# Editing a minibinder against a PRELI/MSF1 domain protein

The target is a PRELI/MSF1 domain-containing protein from Mycosphaerellaceae: MKFFSSEHQFDYSWEEVSTNNWRKYSQWNDQAEHVLGVDTLSRSIHPETGILRTERLITCHQTAPQWVKRFLGAGDTSYVYEVSYVDPRAKKVTMCSQNMTFSELLSVQETCVYRPGKTQGKTTFEQHAKIIALCGGWQKIKNSIEEFSVERFKANAAKGREGFERVLAISREVFAEERKKRVMAA

The starting design is a 68-residue minibinder: MSFKDRLEKILEKYAGGFDDELRDELEELLDEMFDAGPDDEDDVKAFRSVVLILALYLSFLDPFAARQ

Backbone model:
Amino acid sequence: MKFFSSEHQFDYSWEEVSTNNWRKYSQWNDQAEHVLGVDTLSRSIHPETGILRTERLITCHQTAPQWVKRFLGAGDTSYVYEVSYVDPRAKKVTMCSQNMTFSELLSVQETCVYRPGKTQGKTTFEQHAKIIALCGGWQKIKNSIEEFSVERFKANAAKGREGFERVLAISREVFAEERKKRVMAA
Amino acid sequence: MSFKDRLEKILEKYAGGFDDELRDELEELLDEMFDAGPDDEDDVKAFRSVVLILALYLSFLDPFAARQ
């Protein structure tokens, strides 16, 4: 198995990040155009802790070449299962995801954590992935598959951060415009 | 030389990273595997491994990071 870990800081408060996390698959995110649908499977608030737990199924479009469809039996859609926890007392968002498509060949488990940064108005983001090749016939090929998967995950992680930065920037512009309208109306 | 051995040599040659030259060699190997057909379990494993690596290169298997 192989691991990926990274840290990033958003120049946005935890309240901004936690509120906008629900928009990361929206049309505001120009890096999420492949997302066809997001289905909420369950949502609950723990009565004693106030922790919001959400399960989602994310459906993605990938235009596969004919050789992929032929050889893997794959369609043009893939599925990811996501569980998230929003803890308002600890100011912590945790998102855990797992690929459902091709999970018998390659397992990718991702954990993302958002916490307040050291300075006001900032958020610390930690990302961890565990990648296991379940095919390949022997360990050397499995290791290579896992290495390629880590490099691909790293590239996609950078795109994901870029997309969420876009969501946060748009949100800040929308709220600034709404505040301007309220001041003008007053 | 078996498809398994050829795949291993290709991966050793390009241990420094995944690029267009590696992709081209894997696509050529895949075409040969397709034309020949699998003869045994090792051929099937080699075939699936090449397809999986190419799918990773073309980003068919992992949009997960874009969900940040």

The site has three parts. One target helix presents K140, I141, I145, F148 and R152, with W138 just before it. A greasy patch runs from the target's A64 and P65 through W67, V68, F71 and L72. The binder's three helices rest on these surfaces, while its tail reaches toward a pocket lined by the target's V80, V108 and F153.

All the structures and outcomes here are computed, and none has been measured in a lab. Each candidate is compared with the template, meaning the best design so far.

## A15P

How does the A15P candidate bind compared with the template? It is predicted to bind more tightly.

Position 15 sits in the loop after the binder's first helix, and neither residue makes steady contact with the target. Far away, the binder's R67 loses its packing on target I58 and V80. The contacts don't explain the gain, though proline may stiffen the loop in a useful shape. A15P joins the template.

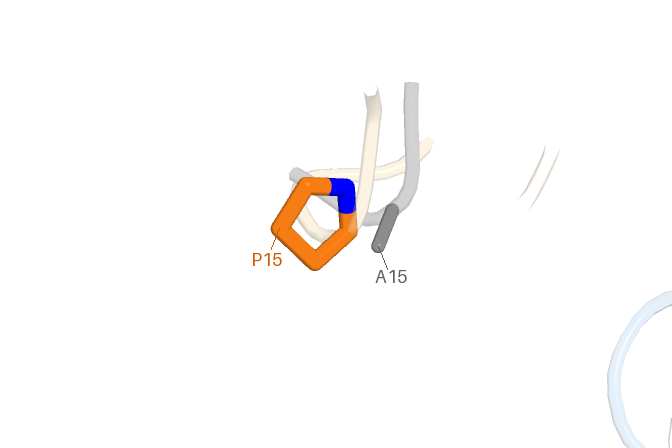
A15P, with the old side chain in gray and the new one in orange; target residues, blue in these close-ups, are too distant to appear. These views use one predicted model apiece and draw its polar contacts as dashes; the text follows the consensus of the predictions, so the two can differ.

## L7W and F64L

Does binding survive L7W and F64L intact? No, predicted binding weakens drastically.

In the template, L7 in the first helix packs on target I141, and F64 in the tail sits among target V80, S97, Q98, V108 and F153. The candidate cannot be placed reliably on the target, so there are no new contacts to read. Tryptophan may be too bulky at position 7, but the two edits can't be separated. Both are dropped.

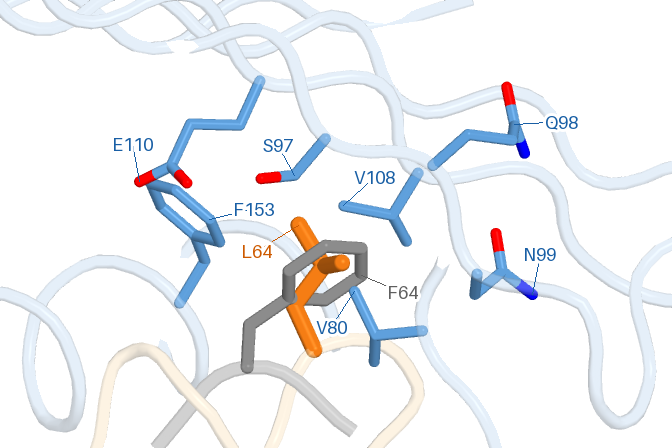
F64L among target V80, S97, Q98, V108 and F153.

## Y57I

How does Y57I change binding? It erodes binding in the model.

Y57, in the binder's third helix, makes a backbone hydrogen bond to target R152, whereas isoleucine only grazes that residue. The binder's E8 and F18 also lose their packing on target K140 and E151. Since the lost bond involves the backbone, the branched side chain may be shifting the helix. The template keeps Y57.

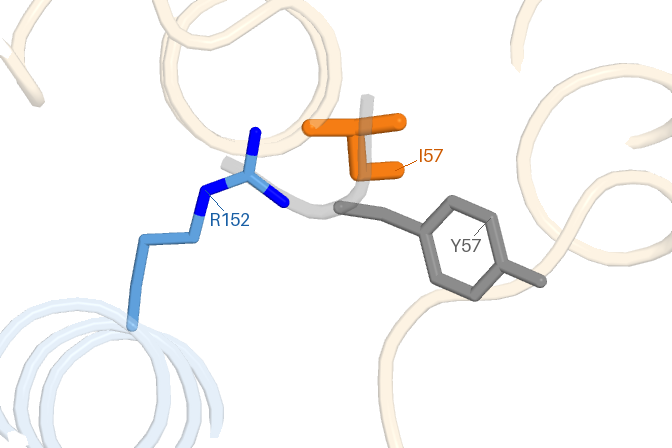
Y57I beside target R152.

## F64Y

Does the binder do better with F64Y? No, its predicted binding is about the same.

Tyrosine keeps the tail's contacts with target V108 and F153 but gives up V80, S97 and Q98. The binder's R67 also loses its hydrogen bond to target S97. The pocket seems to tolerate the added hydroxyl without rewarding it, and the template is unchanged.

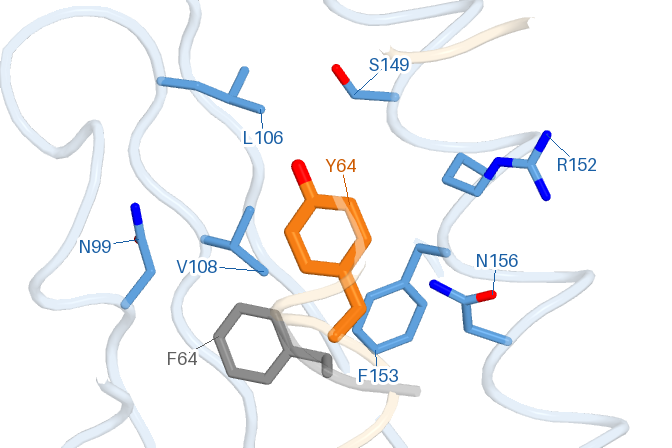
F64Y with target L106, V108, R152 and F153.

## F47Y and F60N

How does the candidate with F47Y and F60N compare with the template? It is expected to bind more weakly.

Position 47, in the third helix, packs on target F71 with either ring. In the tail, F60 lies against target A64, P65 and V68, and asparagine trades all that for a backbone hydrogen bond to target T63. A small polar residue is a poor cover for a greasy patch, which makes F60N the likelier cause, though it isn't tested alone. Neither edit is kept.

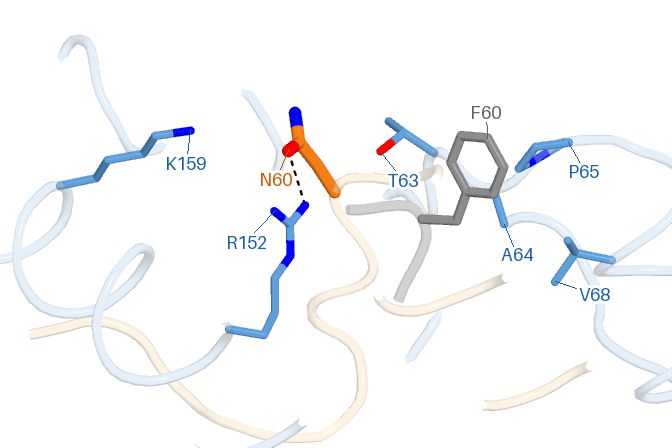
F60N beside target T63, A64, P65 and V68.

## L22Y and F64L

Does binding come through L22Y and F64L intact? No, the model has it weakening.

L22, in the second helix, packs on target F148, a contact that tyrosine fails to hold, although the binder's Y57 now touches that ring. Leucine at 64 still reaches target V80, V108 and F153 but loses S97 and Q98. The binder's R67 also loses a salt bridge to target E82. Either edit could be responsible, and both are discarded.

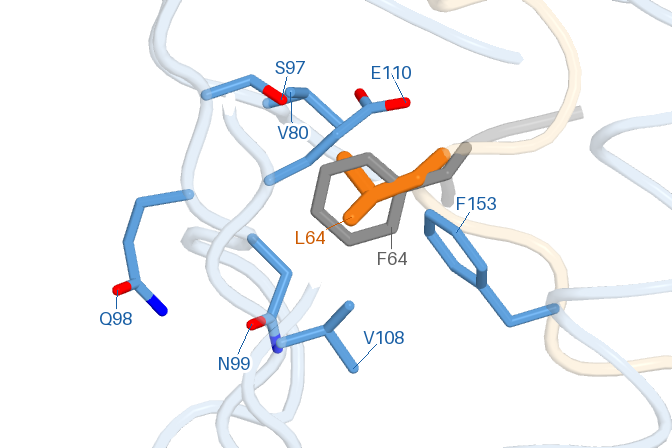
F64L in the pocket around target V80, V108 and F153.

## E12D and Q68R

What do E12D and Q68R do to binding? Together they boost predicted binding.

In the first helix, the shorter aspartate keeps the salt bridge to target K140 but no longer packs against it. At the tip of the tail, Q68 rested on target A157 and G160, while arginine hydrogen-bonds to target H34. The binder's F18 also gains a backbone hydrogen bond to target E151. The new polar links may help, but the credit belongs to the pair, and both enter the template.

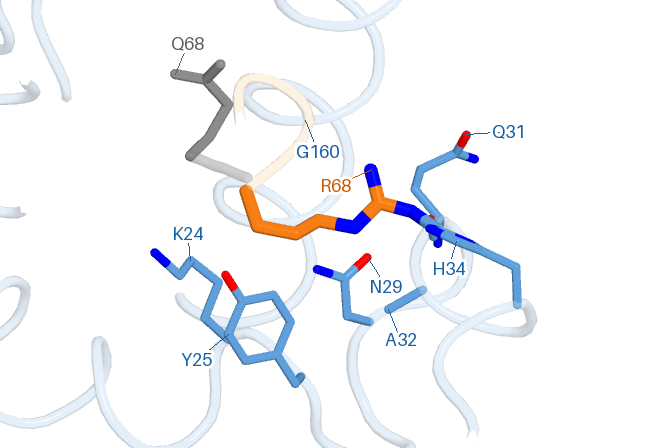
Q68R near target K24, Y25, Q31, H34 and G160.

## V51I and F60W

Does the binder do better with V51I and F60W? Yes, it is predicted to bind better.

V51, in the third helix, packs on target W67, F71 and L72, and isoleucine adds V68. Tryptophan at 60 keeps the contacts with target A64, P65 and V68, extends to W67, and gains backbone hydrogen bonds with T63 and A64. Both edits put more nonpolar surface on the same patch, so fuller coverage is a plausible reason. Both are carried forward.

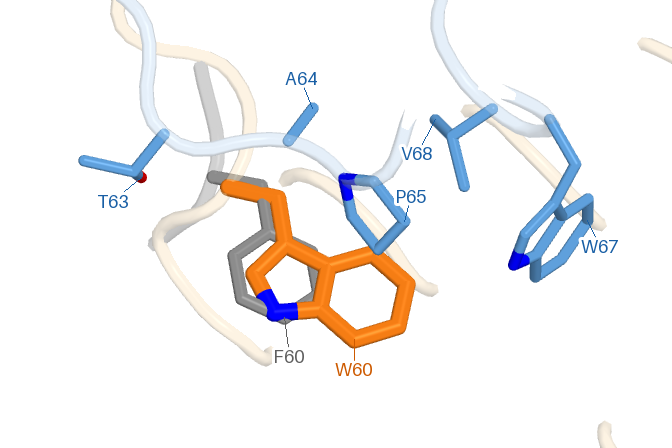
F60W against target T63, A64, P65, W67 and V68.

## L56V

How tightly does the L56V candidate bind beside the template? Less tightly, by prediction.

L56, in the third helix, packs on target F148 and S149 and makes a backbone hydrogen bond to R152. Valine touches S149 and R152 but loses both F148 and the bond. The binder's F18 also lets go of target E151. Leucine's extra reach appears to matter along this target helix, and L56 stays.

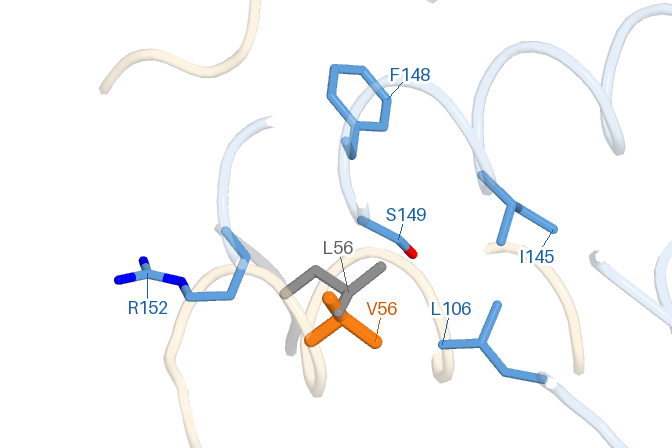
L56V facing target I145, F148, S149 and R152.

## A46V and F64I

Does binding survive A46V and F64I? Yes, and the predicted binding improves.

Position 46, in the third helix, packs on target W138 before and after, with valine offering more greasy surface. In the current template, F64 touches target V108, S149, R152 and F153. Isoleucine keeps V108 and F153 and trades the others for V80, S97 and Q98, on the strand side of the pocket. Either change could improve the fit, and the template takes both.

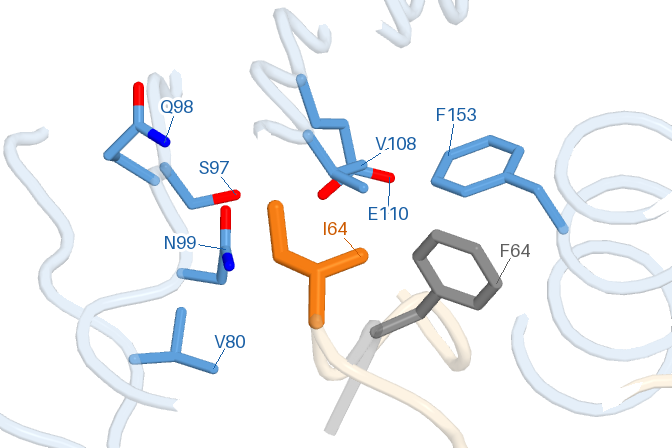
F64I among target V80, S97, Q98, V108 and F153.

## K4N

How does K4N alter binding? It erodes predicted binding severely.

Lysine and asparagine both pack on target W138 from the binder's first helix. Elsewhere, the binder's K45 loses W138, and its R68 loses a backbone hydrogen bond with target R161. Lysine's long, positively charged side chain may suit an aromatic ring better, but the contacts don't account for so large a drop. K4 remains.

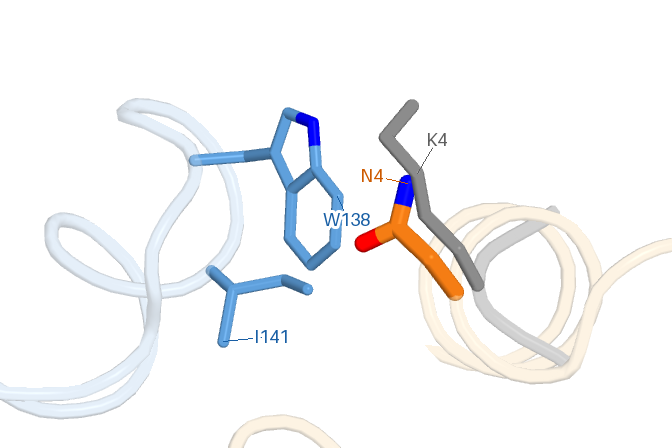
K4N beside target W138 and I141.

## R23W and R67I

Is binding better with R23W and R67I? No, it is computed to be worse.

Position 23, in the second helix, has no lasting target contact either way. In the tail, R67 hydrogen-bonds to target H34 and packs on H34, N156, K159 and G160, despite the like charge on K159. Isoleucine cannot make that side-chain bond and settles on target Y25, I58 and V80 instead. This may explain the loss, though R23W could also disturb the binder itself. Neither is kept.

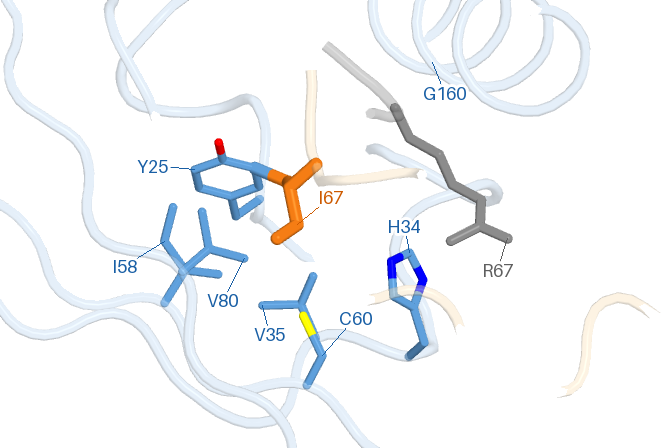
R67I with target Y25, H34, I58, V80 and G160.

## A65L

How does the A65L candidate bind relative to the template? About equally well, in the model.

A65, in the tail, only brushes target C60, V80 and E110. Leucine packs on target V108, R152 and F153 and makes a backbone hydrogen bond to N156, while the binder's D62 gains a salt bridge to R152. However, the binder's R48, I51 and L52 lose contacts with target F71, V68 and L72, respectively. The gains and losses may cancel, and the template keeps A65.

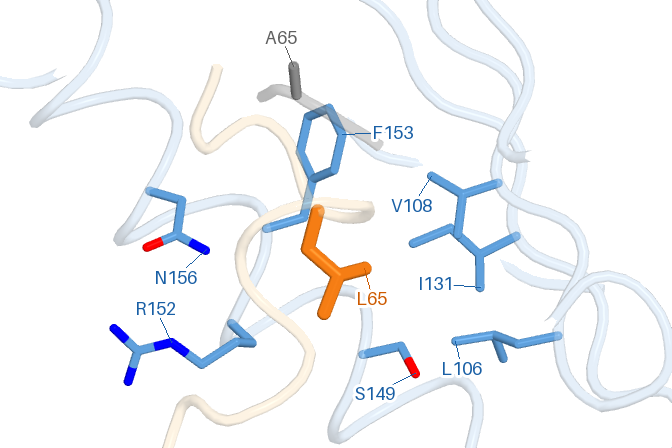
A65L near target V108, R152, F153 and N156, with the old binder laid onto the new pose.

## S49F and R67D

Does binding hold up under S49F and R67D? No, it is predicted to weaken sharply.

S49, in the third helix, makes only glancing contact, whereas phenylalanine packs on target C135, W138, I141 and I145. Aspartate at 67 gives up arginine's hydrogen bond and packing, merely skimming target Y25 and G160. The binder's L52, L56 and I64 also lose contacts. The new ring may wedge the helix out of place, or the tail may lose its hold. Both edits are dropped.

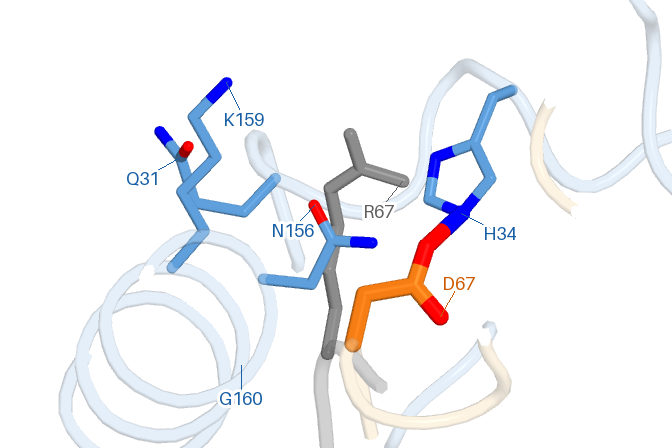
R67D near target H34, N156, K159 and G160.

## P38A and A65L

What effect do P38A and A65L have on binding? They leave predicted binding much as it is.

Position 38, in the loop before the third helix, has no steady target contact with either residue. L65 again reaches target V108, R152, F153 and N156, while the binder's F34 slips off target W67 and F71. As with A65L alone, gains at the tail come with losses on the greasy patch. The template stays as it is.

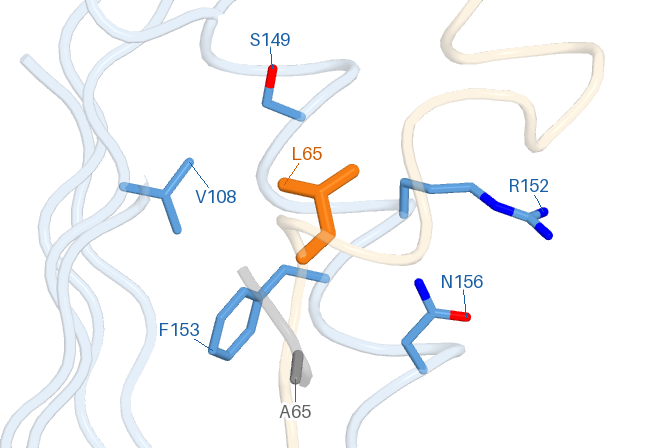
A65L with target V108, R152, F153 and N156, the old binder superposed on the new pose.

## What this target wants

The best design carries E12D, A15P, A46V, V51I, F60W, F64I and Q68R: MSFKDRLEKILDKYPGGFDDELRDELEELLDEMFDAGPDDEDDVKVFRSVILILALYLSWLDPIAARR

It is predicted to bind far better than the starting design, with a confidently modelled interface.

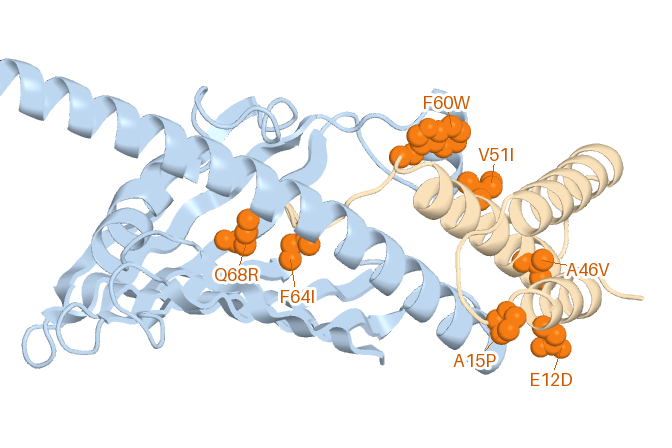
The final complex, with the target pale blue, the binder pale orange and the side chains that differ from the start as orange spheres.

The predictions favor generous nonpolar coverage of the target's W67 patch, supplied by the binder's L30, F34, F47, I51 and W60. Along the target helix from I141 to R152, they favor the binder's L7, L11, F18, L22, I53 and L56, with L56 and Y57 making backbone hydrogen bonds to R152. Around target W138, they favor lysine at binder position 4, joined by K45 and V46, and an acid at 12 pairs with target K140.

In the tail, a hydrophobic residue at 64 fills the pocket by target V108 and F153, with isoleucine in the best design. Long polar side chains appear to suit the tip. The binder's R67 hydrogen-bonds to target H34, and in the final model its R68 forms salt bridges with target E82 and E110. Away from the interface, proline is favored at 15.

The clearest edits to avoid are K4N, L56V and Y57I, each predicted to weaken binding on its own. Large rings at 7, 22, 23 or 49, asparagine at 60, leucine at 64 and replacing R67 are also suspect, though each was tried only alongside another edit.